Nanobody side chains at the surface of a glutathione S-transferase family protein

The target is a glutathione S-transferase family protein from Hyphomicrobiales, possibly one domain of it. Its site is a largely helical surface with an adjoining loop, mixing hydrophobic and charged side chains.

Target sequence: MKLIWSPTSPFARKVRVAAYELGLHERLTLEALNVQPGKLNPEYATSVNPLRKIPALILDDGEAIVDSLIICDYLDALAGGDRIIPAANPERARVLTAHSIANGVIDTLVQLRYETWLRPEELRWQVWSDDLWDRVVHGLSWLEQRAGAPRDRFDLAAITTACMLGYLDLRFAGAAWREKFPALAAFEAAVRDRPSLGNTAPPQG

Starting nanobody: QVQLQESGGGLVQAGGSLRLSCAASGNTDNINVMGWYRQAPGKEREFVAAINVLLVPDYADSVKGRFTISRDNAKNTVYLQMNSLKPEDTAVYYCASGGGEYWGQGTQVTVSS

This is the structural model for those sequences.
């Protein structure tokens, strides 16, 4: 199976972390693709993902699976199911909801990255930047309130939360999230040495 | 409800410095972004600087390198250190919460040539 990825994509990292945790990482062949606003990648748009997003998982028969959540669900089922995504409600819904909050924070941080990196400064709208930061803070606060709860396993919500915090450190290194959110800080410290997170850490700089 | 109170405005010579403060009181638990806007006579209000509870700042181009915004989360207070002031910085400076839900009454900054 082929994973279309980039070294700094937190969504691609989520899939790689999941693959390590499921014992499937050696079944993935990595193919790099740079995606960003303004880079249209027309062959990728035509043949793999019409929304031009990464990651994408290309199966041995050529079928493409998107997005990172659906890829993780596919890998969980391939590993026997009920591994990183619970099979039954209400636990399944709780894990997927927490995943959705963490994933939404990552998506919001990516939008903020593009606003501060790629959007011309004269075209920036401060109301939008404030809105995006407010979403990030509310999402982090929601996850903070739940970060101290016991876990039966390192599930998809935990995987995605770790990738979220890693992306904060990668692109927003000045953000004082550890001081503001000590339960998330403790969570990150407790999981950072897992092989799945160590082997997928984005390059610094 | 949230109240925003500015202080620290005044008269200063070009090249000089001022430090503005904005203290938030009331139900401040949801005030994640705070910042400064300014309005000169006959002009529209314009963005100056903002900072969130994670202490990540943002600045208008016209003030980058001269102004520094900071935040004390424990006091619910933001500060604007204004250095190398120019006559063009003369305005009423308003503290505001993100999204513009709450505004202070404003503090006058006058920079003489």
């Amino acid at each position: 199976m082929k994973l279309i990825w980039s070294p700094t994509s937190p969504f691609a990292r989520k899939v790689r972390v999941a693959a390590y945790e499921l014992g499937l990482h050696e079944r993935l062949t990595l193919e790099a693709l740079n995606v960003q606003p303004g880079k249209l990648n027309p062959e990728y748009a035509t043949s793999v993902n019409p929304l031009r997003k990464i990651p994408a998982l290309i199966l041995d028969d050529g079928e493409a699976i998107v997005d990172s959540l659906i890829i993780c669900d596919y890998l969980d089922a391939l590993a026997g199911g009920d591994r990183i995504i619970p099979a039954a409600n209400p636990e399944r819904a709780r894990v997927l909801t927490a995943h959705s909050i963490a994933n939404g924070v990552i998506d919001t941080l990516v939008q903020l990255r593009y606003e501060t990196w790629l959007r011309p400064e004269e075209l920036r709208w401060q109301v939008w930047s404030d809105d995006l930061w407010d979403r990030v803070v509310h999402g982090l606060s929601w996850l903070e309130q739940r970060a101290g709860a016991p876990r039966d396993r390192f599930d998809l919500a935990a995987i995605t939360t770790a990738c979220m915090l890693g992306y904060l450190d990668l692109r927003f290194a000045g953000a004082a999230w550890r001081e503001k959110f000590p339960a998330l800080a403790a969570f990150e410290a407790a999981v950072r040495d897992r092989p799945s997170l160590g082997n997928t850490a984005p390059p610094q700089g | 409800q949230v109240q925003l109170q500015e202080s620290g405005g005044g008269l200063v010579q070009a090249g000089g410095s001022l430090r503005l403060s904005c203290a938030a009181s009331g139900n401040t638990d949801n005030i994640n972004v705070m910042g400064w806007y300014r309005q000169a006579p006959g002009k529209e209000r314009e963005f100056v600087a903002a900072i969130n509870v994670l202490l990540v700042p943002d600045y208008a181009d016209s003030v980058k390198g001269r102004f520094t915004i900071s935040r004390d989360n424990a006091k619910n207070t933001v500060y604007l250190q204004m250095n190398s002031l120019k006559p063009e910085d003369t305005a009423v400076y308003y503290c505001a919460s993100g999204g513009g839900e709450y505004w202070g009454q404003g503090t006058q900054v006058t920079v003489s040539s």

Numbering is sequential along each chain, not by an antibody scheme, and every swap is in the binder. Structures and outcomes alike are computed, with nothing measured in an assay.

Initially, the binder's CDR2 lies against target W133, V137 and the loop around A175. In CDR1, N32 hydrogen-bonds to target D134 and H138, while framework K64 forms a salt bridge with target E121. This design begins as the best design so far.

1. In L55->G/G99->L, the CDR2 leucine rests on target A176 and the CDR3 glycine grazes target D130. The variant is predicted to be deleterious. L99 meets target D130 and D131, but G55 has no steady partner and binder L54 leaves target W133. Trading hydrophobic contacts for a leucine against acids may be unfavorable.

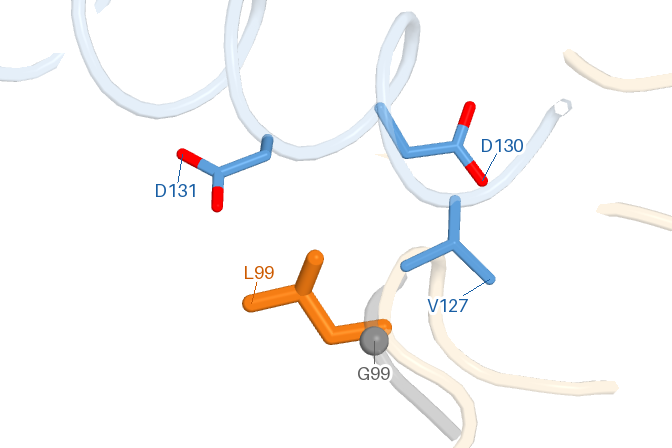
G99->L near target V127, D130 and D131, with the old side chain gray, the new one orange and target residues blue. Throughout, dashed lines are the polar contacts of just the one model drawn; the discussion ignores those that don't recur across predictions.

2. N52->H/P57->A/G100->Q replaces a CDR2 asparagine lying against target W133 and two residues without steady partners. The modelled interaction gets weaker. H52 still meets W133, A57 remains free and Q100 only brushes target V127. Binder L54 loses W133, perhaps displaced by the histidine ring.

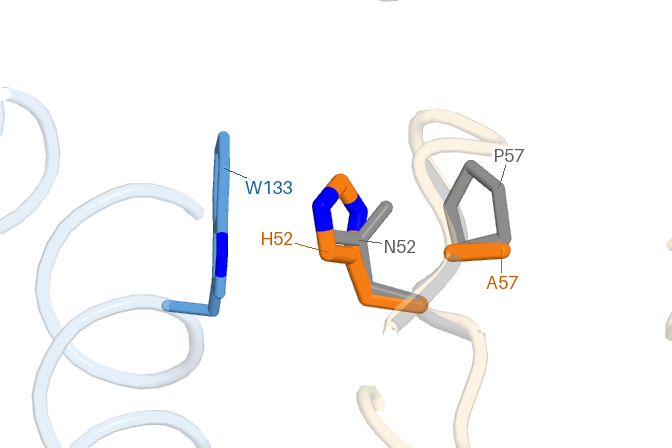
N52->H and P57->A, shown with target W133.

3. N52->H/G98->R alters the same W133 neighbor and a CDR3 glycine that skims target D130. A large loss is predicted. H52 keeps W133 and the backbone of binder G99 bonds to D130, but R98 hardly reaches that acid, so its charge seems to earn little. Again L54 parts from W133.

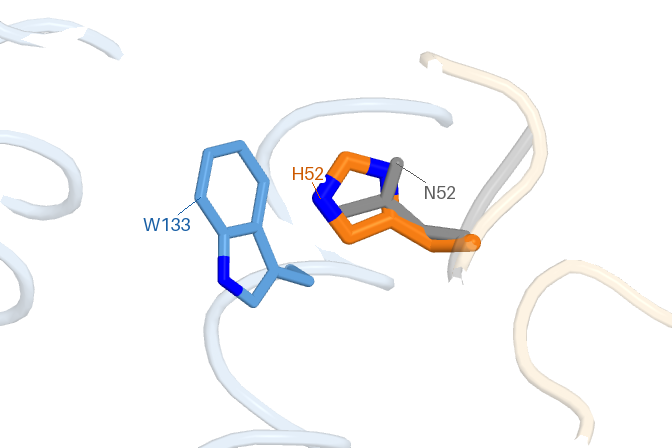
N52->H beside target W133.

4. A50->H/L54->Y/V56->M changes three CDR2 residues. A50 lightly touches target Q126 and D130, and V56 covers target W133 and A175. L54 nestles among target W133, V137, A175, W177, K180 and F181, bonding backbone to backbone with A176. By the model, this variant is far less likely to bind, and no reliable pose emerges. Tyrosine may fit the hydrophobic pocket poorly, though any of the swaps could be responsible.

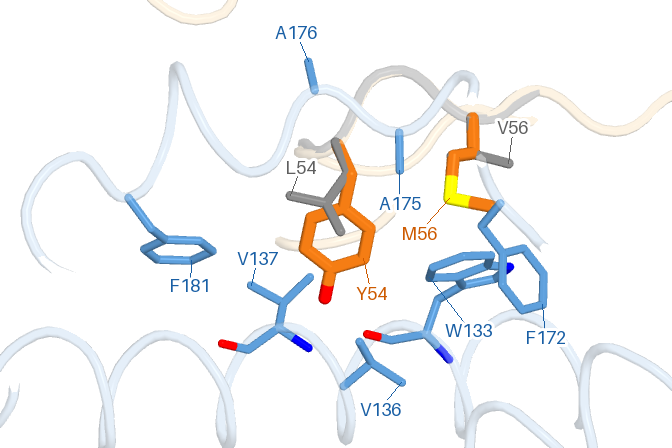
L54->Y and V56->M laid onto the earlier pose, with target W133, V137, A175 and F181.

5. A50->Q/G99->H enlarges two small residues at the edge of target D130. The swaps are expected to reduce affinity sharply. Both new side chains hydrogen-bond to D130, yet binder V33, N52 and D61 lose their packing on target D130, W133 and E121, respectively. The new bonds apparently come at the cost of the wider fit.

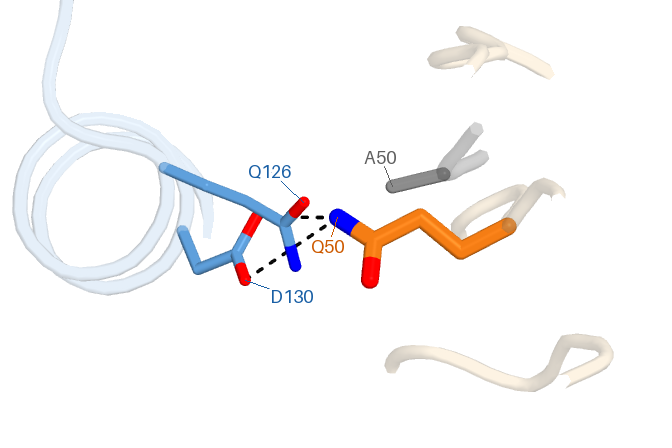
A50->Q with target Q126 and D130.

6. V33->F/L54->P replaces the CDR1 valine against target D130 and the pocket leucine. The modelled interaction gets much weaker, and the binder cannot be placed with confidence. Proline lacks an amide hydrogen and constrains the backbone, which could disrupt pairing with target A176; phenylalanine may also crowd D130.

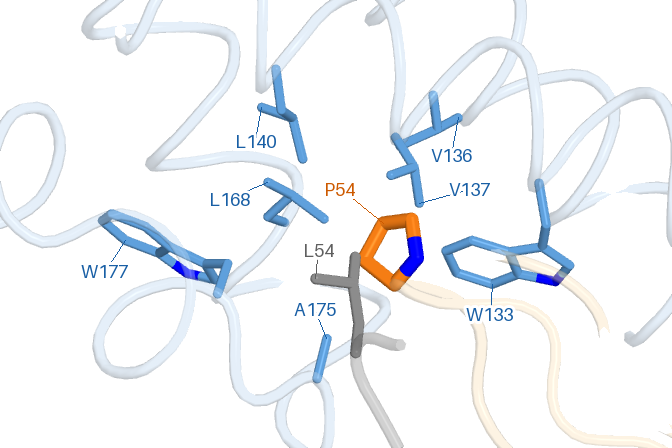
L54->P laid onto the earlier pose, amid target W133, V137, L140, A175 and W177.

7. In N52->V/V53->E/L55->I, the outgoing residues touch target W133, V137 with K180, and A176, respectively. The variant is predicted to be strongly deleterious and has no dependable pose. Although glutamate could pair with K180, it would also bring charge against hydrophobic V137, one possible cost among several.

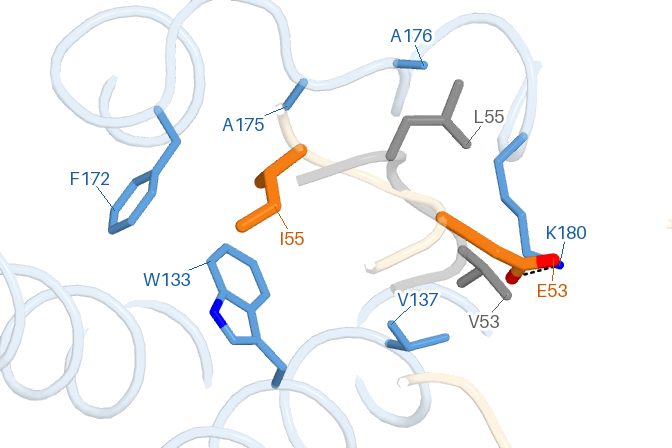
L55->I and V53->E near target V137, A176 and K180.

8. A50->Y/L55->I changes the alanine near target Q126 and D130 and the leucine on target A176. Predicted affinity falls steeply, with no trustworthy pose. Histidine, glutamine and tyrosine at 50 have all accompanied large losses, suggesting limited room, though none is tested alone.

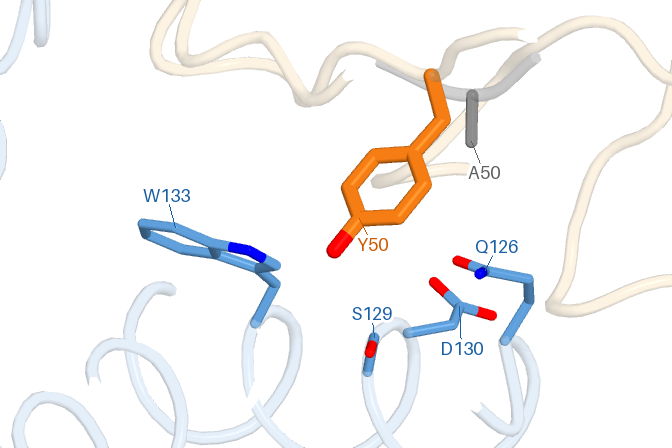
A50->Y with target Q126, S129, D130 and W133.

9. N32->Q/L55->F/D58->N alters the asparagine bonded to target D134 and H138, the leucine on A176, and a CDR2 aspartate just reaching target Q126 and S129. Binding becomes much less likely, by the model. The pose is too uncertain to show why, although a longer amide at 32 might misalign its hydrogen bonds.

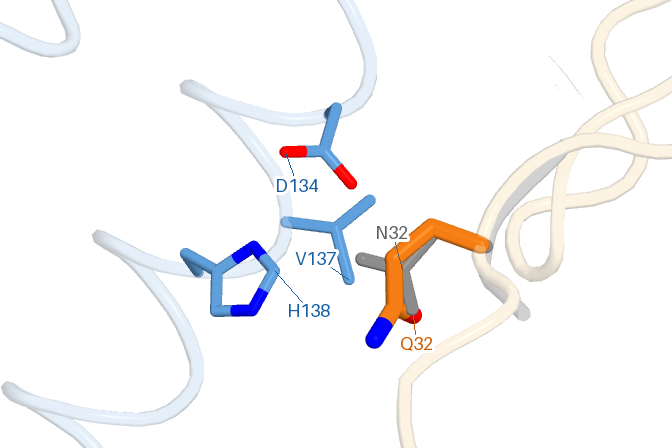
N32->Q beside target D134, V137 and H138.

10. L54->M/D58->E changes the pocket leucine and the aspartate near target Q126 and S129. The pair is predicted to be beneficial and is carried forward as the best design so far. M54 trades target V137 and K180 for L140, keeping its other contacts, including the A176 backbone bond. E58 hydrogen-bonds to target Q126, S129 and W133 despite the like charge of nearby D130, and the backbone of binder G99 bonds to D130. Flexible methionine and longer glutamate may both offer useful reach, but their contributions are not separated.

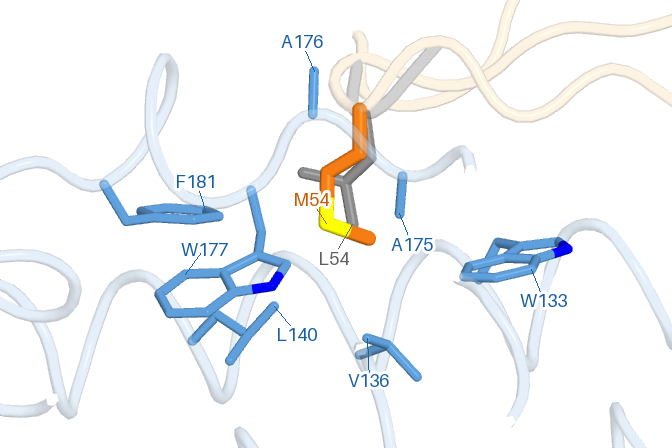
L54->M among target W133, L140, A175, W177 and F181.

11. N52->I/E58->M/G99->H replaces the asparagine on target W133, the newly bonded glutamate and the glycine bonded to target D130. A large predicted loss follows, without a credible pose. Methionine cannot reproduce the carboxylate's hydrogen bonds, which plausibly contributes.

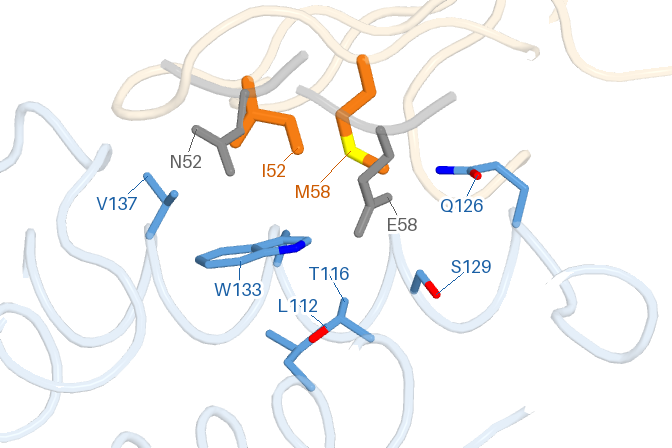
E58->M and N52->I near target Q126, S129 and W133.

12. N52->H/E58->D puts histidine in place of the asparagine on target W133 and shortens the acid bonded to Q126, S129 and W133. Affinity is expected to drop greatly. H52 retains W133, but D58 bonds only to Q126, and binder L55, V56 and G99 lose target A176, W133 and D130, respectively. Aspartate seems too short for the full network, although histidine has also accompanied earlier losses.

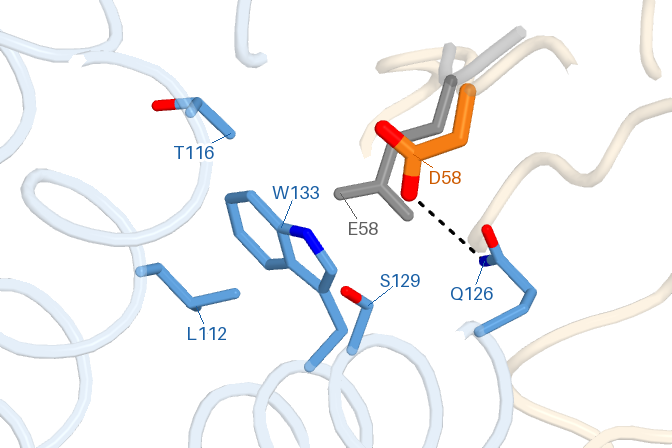
E58->D with target Q126, S129 and W133.

13. V33->Y/V56->R replaces the valines against target D130 and against W133 and A175. The variant is predicted to be highly deleterious, and its placement is unresolved. A ring at 33 may again be too bulky, while arginine brings charge to a largely nonpolar patch.

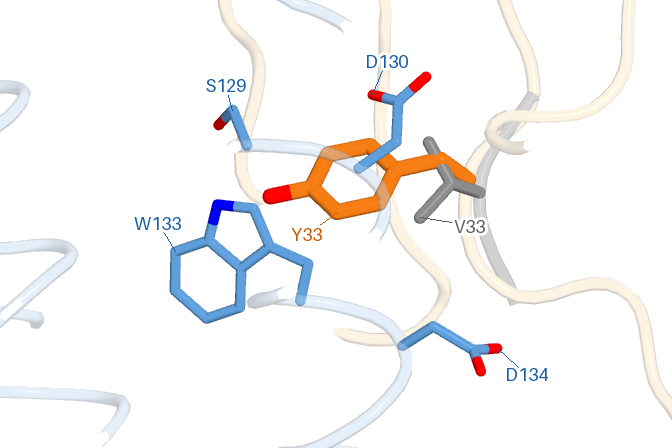
V33->Y laid onto the earlier pose, near target S129, D130, W133 and D134.

14. M54->T/L55->W changes the pocket methionine and the leucine on target A176. The modelled interaction weakens greatly, leaving no convincing pose. Short, polar threonine would probably underfill the pocket, and tryptophan may crowd the target loop.

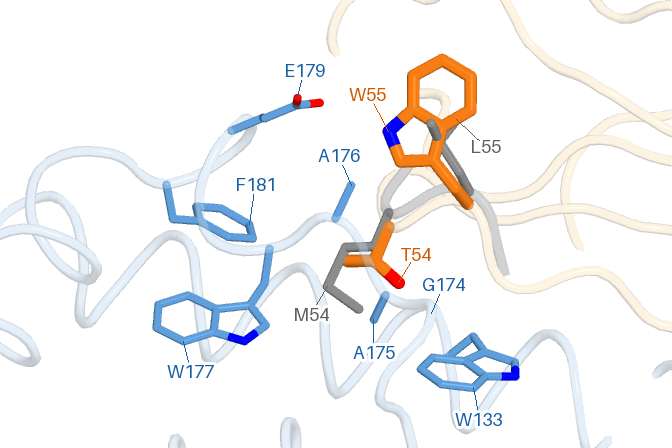
M54->T and L55->W laid onto the earlier pose, with target W133, A176, W177 and F181.

15. N52->K/L55->G replaces residues resting on target W133 and A176. The model makes binding far less likely. K52 stays on W133, G55 bonds to the backbone of target A175, and binder V33 and Y37 gain contacts. However, M54 exchanges its A176 backbone bond for one to W133, and V56 loses W133 and A175. CDR2 appears to shift into a poorer arrangement.

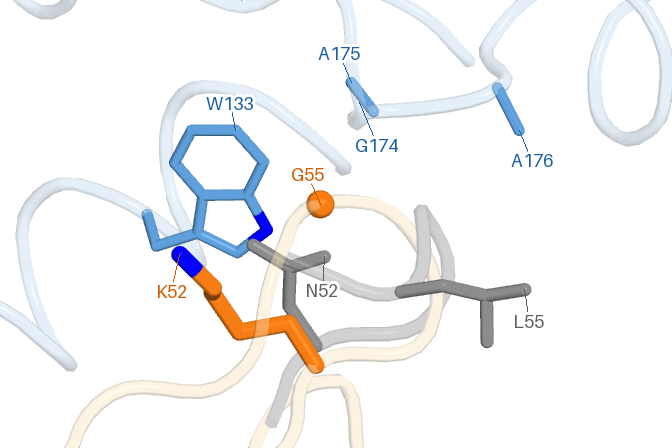
L55->G and N52->K with target W133, G174, A175 and A176.

16. V56->F/G98->T/G99->S changes the valine on target W133 and A175, the glycine grazing target D130 and the glycine bonded to it. The swaps are expected to enhance affinity and are kept. F56 extends its packing to target F172 and G174, and T98 lies against D130 and D134. S99 retains the D130 bond, rests on target V127 and hydrogen-bonds to the backbone of V127 and D131. Binder Y37 gains target Q126 and D61 gains a backbone bond to E121, while the L55 contact and K64 salt bridge disappear. A ring on the nonpolar patch and small hydroxyl groups by the acids plausibly outweigh these losses, though no single swap can be credited.

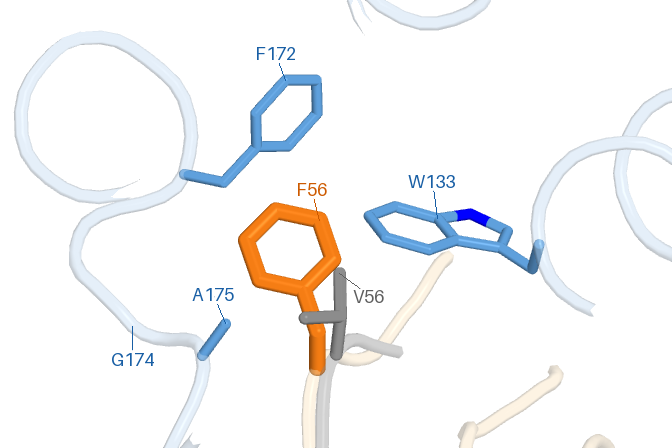
V56->F against target W133, F172, G174 and A175.

The best design overall carries L54->M/V56->F/D58->E/G98->T/G99->S. It is predicted to bind far better than the start, with a confidently modelled interface.

Final sequence: QVQLQESGGGLVQAGGSLRLSCAASGNTDNINVMGWYRQAPGKEREFVAAINVMLFPEYADSVKGRFTISRDNAKNTVYLQMNSLKPEDTAVYYCASTSGEYWGQGTQVTVSS

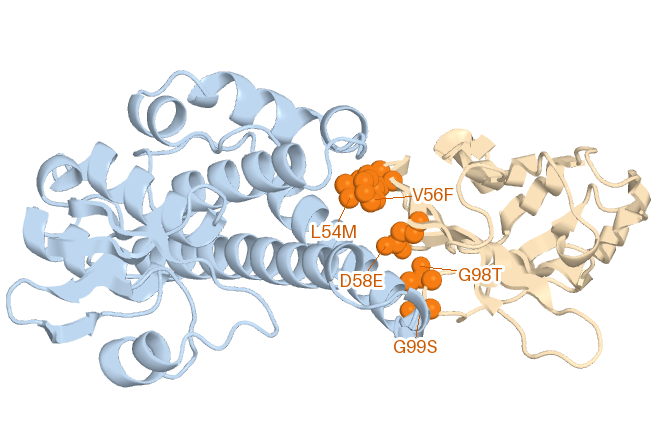
The final complex, with the target pale blue, the binder pale orange and side chains that differ from the start as orange spheres.

The predictions favor an interface built around target W133. Binder position 54 suits a flexible hydrophobic side chain, with methionine reaching L140, W177 and F181 while its backbone pairs with A176. Position 56 suits phenylalanine across W133 and F172, and position 58 glutamate, long enough to bond with Q126 and W133. At 98 and 99, small hydroxyl-bearing residues fit the acidic stretch of target D130, D131 and D134.

The predictions also favor keeping binder N32, V33, A50, N52, V53 and L55, since every variant that changes them fares worse. They argue against rings at 33, bulk at 50, large residues at 98 and 99, tyrosine, proline or threonine at 54, and methionine or arginine at 56. Because swaps always come in groups, these preferences are inferences about combinations. Across them, added contacts do not appear to compensate for disturbing the packing of CDR2 on target W133.